# Editing a minibinder against a ZP domain-containing protein

The target is a ZP domain-containing protein from unclassified Anaerocolumna, possibly a single domain of it.

Target sequence: MNTGIDVVAAFNPIGDIRPVYVRIEDENHVLKTCKIENVTNKKTEKYSGINAVLFSCSVQYDSQTKEIRLRFYCDSHKWVLVI

Starting binder sequence: NPPPLVFVVPLPDGGKIIITVPDLDALRRVAAEVFPMLGDSREDRIIREALEAALREAAEAAQ

Here is the predicted structure of the unmutated complex.
């Protein structure tokens, strides 16, 4: 199940996208704002005719680095967490 | 699910910061949580300005 999430993203002048902060739930269903430490992979997708970008990222969560994947839907500007 | 709120903050270099949140309360929470994380780097200054601009825009829209 893909849950919509809150994202602060940076776009460079030519339109390349980088997520910077994301709000995600921990194991106790508590939302926390996490800084994206590194984007390790970026893959464009065409999912049922919908343009999307899949980001593989590491995030800083309470002194620990965790791995997550985010999908950005280009037309709607919606972000979802891919678990 | 209703579409999210999207705040687009243009930058002087031609780039932009885009903030995607479900509602104005979420914007305030994101800002409150991010501000303490920001230091003095160029990126941190850009993010601070973008969040402040989004909060200003949200306040004007609420009038």
């Amino acid at each position: 199940m893909n849950t919509g999430i809150d994202v602060v993203a940076a776009f460079n002048p030519i339109g390349d996208i980088r997520p910077v902060y994301v709000r995600i739930e921990d194991e106790n269903h508590v939302l926390k704002t996490c800084k994206i430490e590194n984007v390790t992979n970026k893959k464009t997708e065409k999912y049922s005719g919908i343009n999307a970008v899949l980001f593989s990222c590491s995030v800083q969560y309470d002194s620990q680095t965790k791995e997550i994947r985010l999908r950005f839907y280009c037309d709607s500007h919606k972000w979802v967490l891919v678990i | 699910n209703p579409p999210p709120l999207v705040f687009v903050v243009p930058l002087p270099d031609g780039g932009k910061i885009i903030i995607t949140v479900p509602d104005l309360d979420a914007l305030r929470r994101v800002a409150a949580e991010v501000f303490p994380m920001l230091g003095d780097s160029r990126e941190d200054r850009i993010i601070r300005e973008a969040l402040e601009a989004a909060l200003r825009e949200a306040a004007e829209a609420a009038q």

All structures and binding outcomes here are computed predictions, not laboratory measurements.

Trial 1. Consider I18V, in the binder's second strand. Relative to the starting design, predicted affinity is raised, and this variant becomes the baseline. Both residues form backbone hydrogen bonds with target A9 and rest against target F11, but the shorter valine no longer reaches target H77. Packing against target D6 also passes from binder P22 to V30. A smaller side chain may let the binder settle more comfortably.

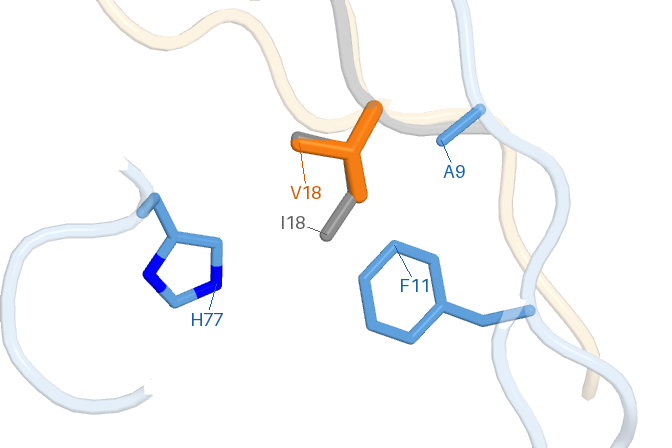
I18V with target A9, F11 and H77, with the old side chain gray, the new one orange and target residues blue. Each close-up shows one of several predicted models, with close polar atoms joined by dashes; the text follows the consensus of the predictions, so the two can differ.

Trial 2. What happens to predicted binding with G15Y+M37F is that it goes down, so the baseline stays. In strand 2, tyrosine leans on target N12 and P13, which glycine only grazes. In helix 1, phenylalanine keeps methionine's contact with target Y21 but loses target T33. Either ring could be responsible, since they arrive together.

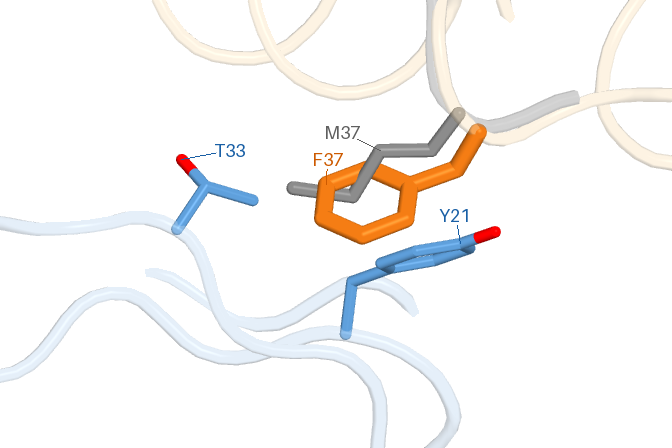
M37F with target Y21 and T33.

Trial 3. K16E probably leaves the binder holding the target less tightly, according to the prediction, and is dropped. The backbone of this strand 2 residue still hydrogen-bonds to target F11, but the side chain stops packing against it. Lysine's long hydrocarbon stem plausibly suits that aromatic neighbour better than the shorter, negatively charged glutamate does.

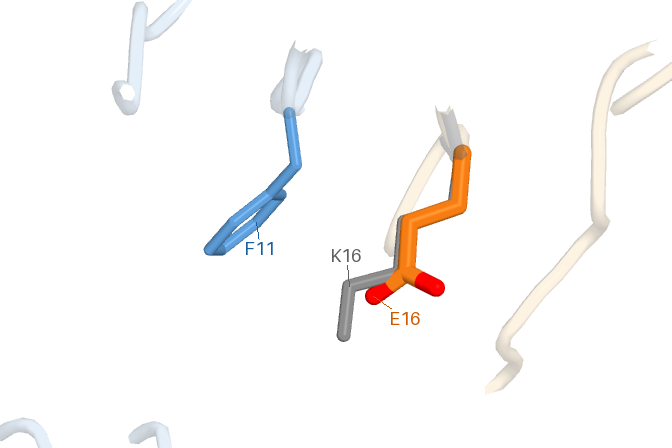
K16E beside target F11.

Trial 4. Bearing I17L+V21F, the binder is predicted to bind far less strongly, and neither edit is kept. In the baseline's second strand, I17 lies against target A10 and V21 against target D6. The variant cannot be placed reliably on the target, so its contacts are unknown. Both edits remove β-branched residues, which favor strands, and this may unsettle the pairing with the target.

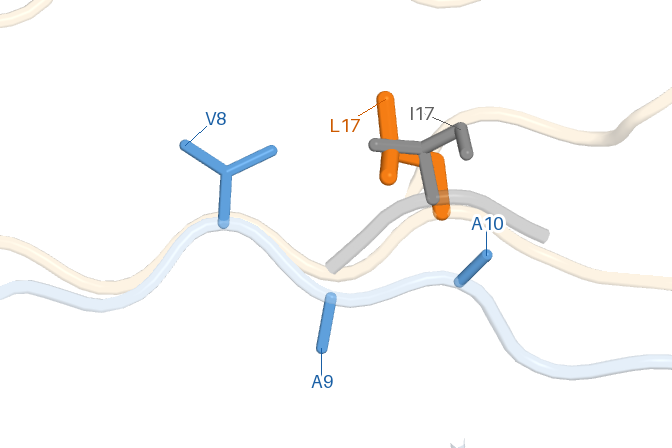
I17L with target V8, A9 and A10.

Trial 5. Consider V18I+E33Y. Computed affinity falls far below that of the baseline, which stands, and no dependable bound structure emerges. The first edit undoes trial 1. The second removes a helix 1 glutamate that forms a salt bridge with target R23 and hydrogen-bonds to the side chain and backbone of target T33. Because the starting design docks with I18, suspicion falls mainly on the tyrosine, although it is not tested alone.

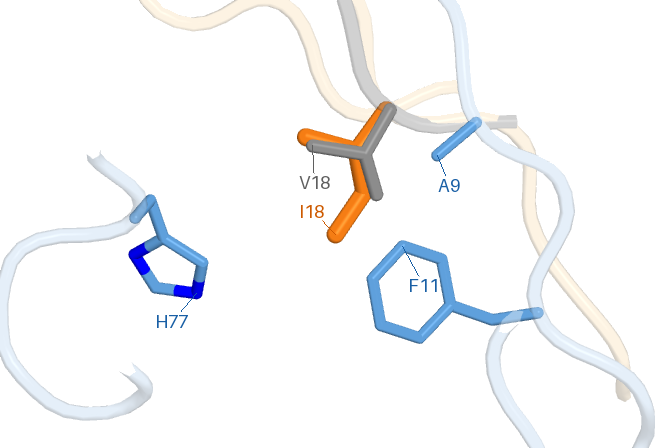
V18I with target A9, F11 and H77.

Trial 6. With V34W, modelled binding goes down sharply, and the edit is discarded. This helix 1 valine touches target Y21, whereas tryptophan also reaches target V7, V8, R23 and T33, hydrogen-bonding to the last. Meanwhile, binder E33 loses its packing against target T33 and its bond to that residue's backbone. The large ring seems to win its contacts by crowding a well-placed neighbour.

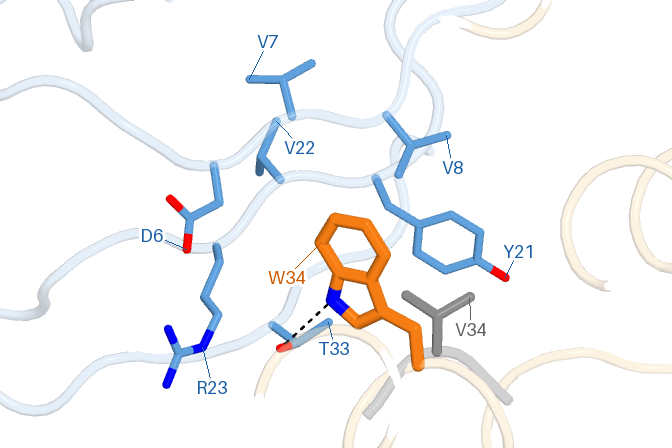
V34W among target D6, V7, V8, Y21, V22, R23 and T33.

Trial 7. V34K+M37L is expected to leave the binder attached far less tightly, so the baseline holds. Both original helix 1 residues sit against target Y21, and M37 also meets target T33. The variant has no trustworthy placement to inspect. Burying a charged lysine in this largely nonpolar contact could be costly, but the branched leucine may contribute too.

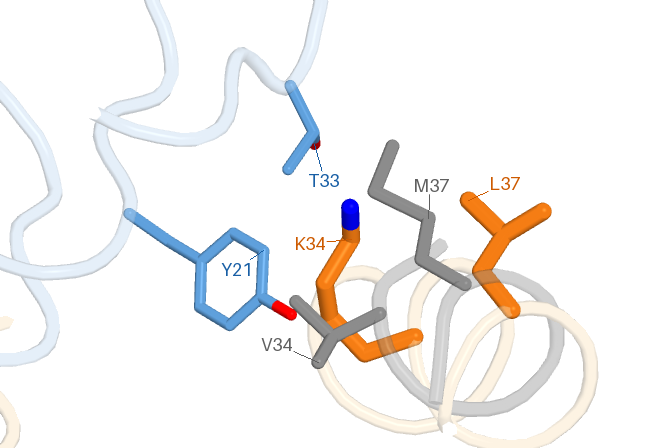
V34K+M37L with target Y21 and T33.

Trial 8. Bearing P22R+L24P, the binder is predicted to bind far more strongly, and both edits join I18V in the baseline. In the loop after strand 2, proline scarcely meets target D6. Arginine forms a salt bridge with it, hydrogen-bonds to it through the binder backbone and reaches target L31. That hydrogen bond may reflect the backbone NH that proline lacks. The gain comes although R22 lies near the positive target R23, binder E33 loses its salt bridge to that residue, and binder M37 leaves target T33. Position 24 makes no lasting target contact either way, though proline could help by stiffening the start of helix 1.

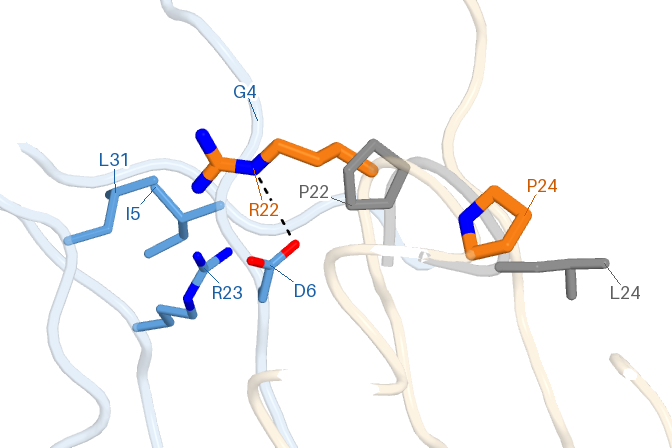
P22R+L24P with target G4, I5, D6, R23 and L31.

Trial 9. Consider R22W+R29Q. Predicted affinity is neither clearly raised nor lowered, and the baseline is retained. Tryptophan gives up the salt bridge but keeps the backbone hydrogen bond to target D6, packs against target G4, I5 and K78, and bonds to the backbone of I5. Binder V30 loses touch with target D6. In helix 1, glutamine still contacts target R23, without the like charge. The salt bridge thus appears replaceable, although the edits may offset each other.

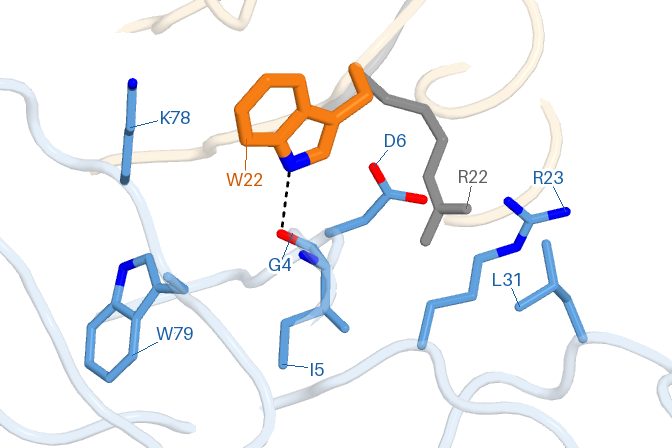
R22W with target G4, I5, D6, R23, L31, K78 and W79.

Trial 10. What happens to computed binding with R29W is that it goes down, so arginine stays. Both side chains lie against target R23, and tryptophan removes the closeness of like charges, which ought to help. The contacts do not explain this loss.

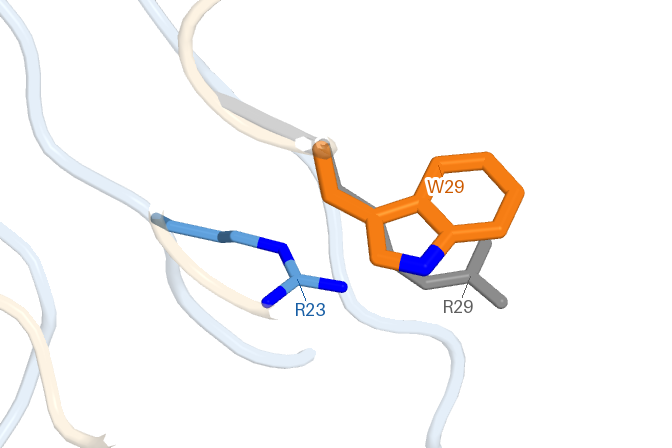
R29W beside target R23.

Trial 11. G15M+K16M probably loosens the binder's modelled hold, and the pair is set aside. M15 gains packing against target N12, while M16 preserves both the backbone bond and the packing with target F11. Farther away, binder V6 and T20 both lose their contacts with target H77. Changes at this end of strand 2 may therefore shift how the rest of the sheet sits.

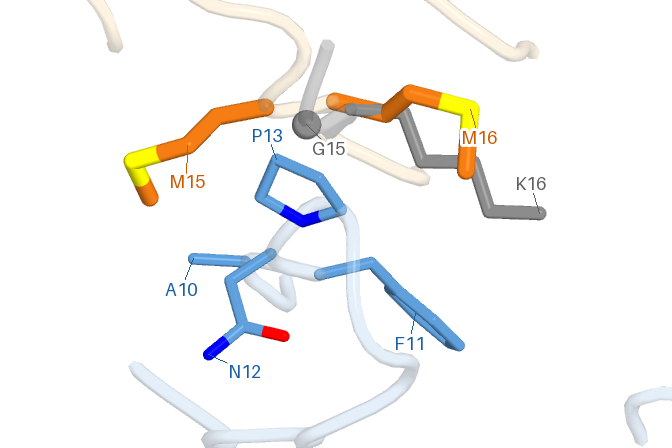
G15M+K16M with target A10, F11, N12 and P13.

Trial 12. Bearing G14P, the binder is expected to bind less strongly, and glycine is kept. Proline rests against target P13, which glycine hardly reaches. However, position 14 begins strand 2 just after a loop, where proline's rigid ring may resist a backbone shape that glycine adopts easily.

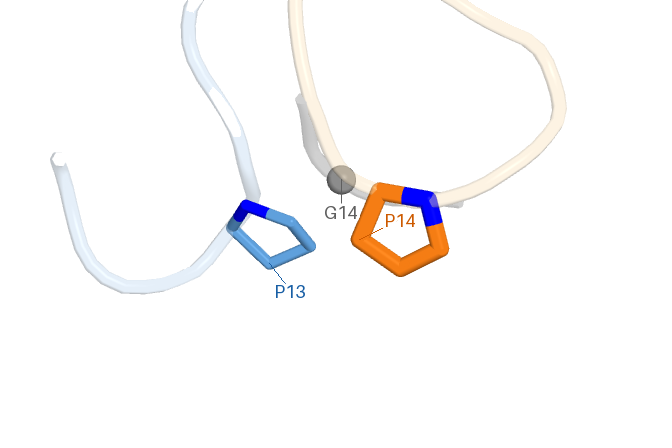
G14P beside target P13.

Trial 13. Consider P24T+M37Q. Computed affinity is about level with the baseline, which is unchanged. Position 24 still has no stable target contact. At 37, glutamine exchanges methionine's packing against target Y21 for a hydrogen bond to the backbone of target T33, perhaps an even trade. The result also hints that P24 is not essential to the gain in trial 8.

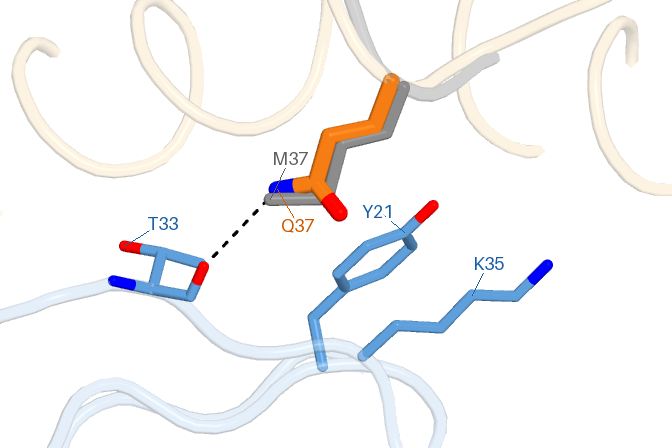
M37Q with target Y21, T33 and K35.

Trial 14. With V18F+A26R, predicted binding goes down steeply, and neither edit carries forward. Phenylalanine keeps valine's contacts and adds target H77, as isoleucine does. In helix 1, where alanine only brushes the target, R26 forms a salt bridge with target D6 but sits near target R23. Binder E33 regains its bridge to R23, yet binder R22 loses its bridge to D6, and binder V6 and K16 stop packing against target H77 and F11, respectively. The arginines may compete for one aspartate, and the ring may push the sheet out of place.

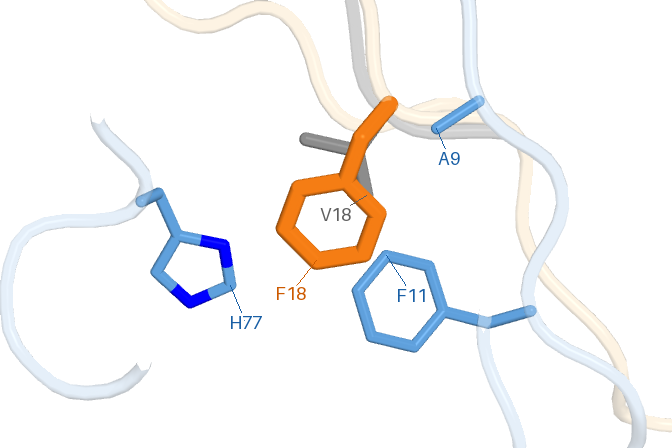
V18F with target A9, F11 and H77.

Trial 15. I19R+T20R is predicted to leave the binder bound far less tightly, and is rejected. In the baseline, I19 meets target V8, while T20 pairs with the backbone of target V7, hydrogen-bonds to the backbone of target H77 and touches target W79. No credible complex is obtained for the variant. Long, charged side chains are presumably hard to accommodate in this closely fitted stretch of strand 2.

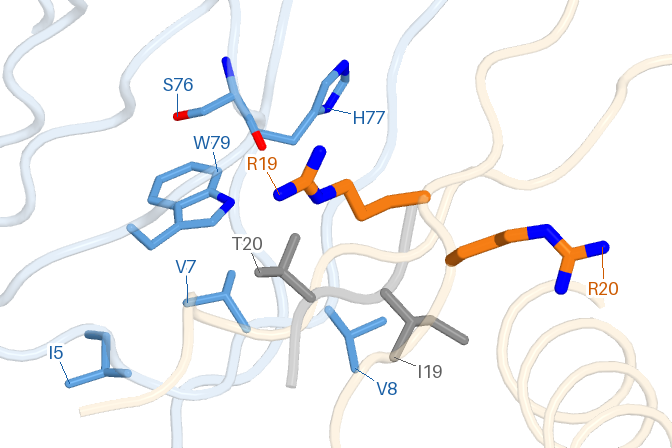
I19R+T20R laid onto the baseline's pose, with target I5, V7, V8, S76, H77 and W79.

Trial 16. Bearing N1Q+D13E, the binder has essentially unchanged predicted strength, so the baseline remains. Each edit lengthens a loop side chain while preserving its chemistry. Position 1 loses a faint contact with target N2, and position 13 still only skims target P13, consistent with both being peripheral.

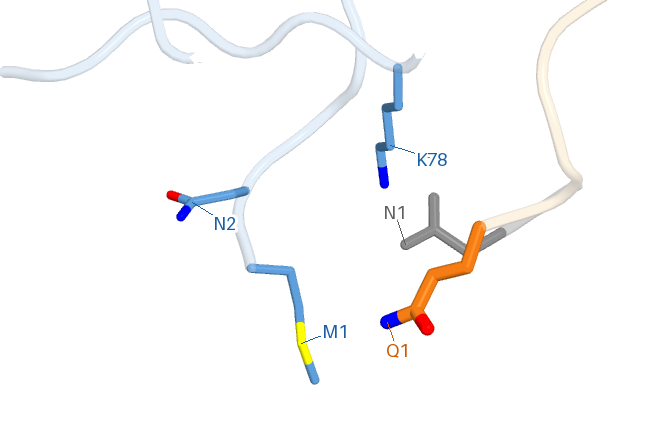
N1Q with target M1, N2 and K78.

Trial 17. Consider E33D. Modelled affinity is about the same, and the edit is not adopted. The shorter aspartate still touches target T33 and hydrogen-bonds to its side chain, but no longer bonds to its backbone. That backbone bond appears dispensable in this setting.

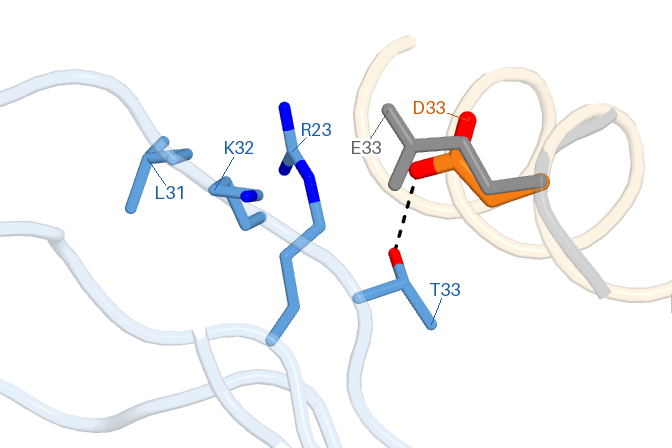
E33D with target R23, L31, K32 and T33.

The best design overall carries I18V+P22R+L24P. It is predicted to bind far better than the starting design, with a confidently modelled interface.

Final binder sequence: NPPPLVFVVPLPDGGKIVITVRDPDALRRVAAEVFPMLGDSREDRIIREALEAALREAAEAAQ

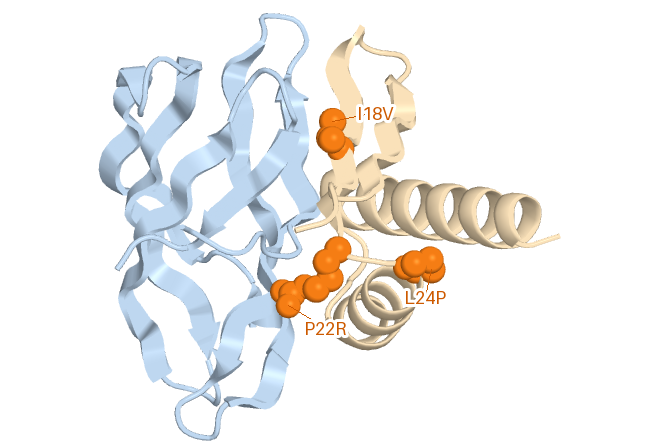
The final complex, with the target pale blue, the binder pale orange and the side chains from I18V+P22R+L24P as orange spheres.

For this target, the predictions favor a binder strand whose residues 16, 18 and 20 pair with the backbones of target F11, A9 and V7. They prefer lysine to glutamate at 16 and a compact valine at 18, and they support keeping β-branched residues from 17 to 21. At binder 22, they favor a residue whose backbone can bond to target D6 and whose side chain adds contacts, as arginine does and, alongside R29Q, tryptophan. In helix 1, they support a small nonpolar residue at 34 against target Y21, glutamate or aspartate at 33 beside target T33, and a flexible methionine or perhaps glutamine at 37. Binder E43 also forms a salt bridge with target R18, though no trial tests it.

The predictions disfavor proline at binder 14 and tryptophan at 29 or 34. Less certainly, because the edits come in pairs, they argue against bulk at 15, aromatic rings at 18, 21, 33 or 37, and positive charge at 19, 20, 26 or 34. Several variants add contacts yet fare worse, so judge each new contact together with those it displaces.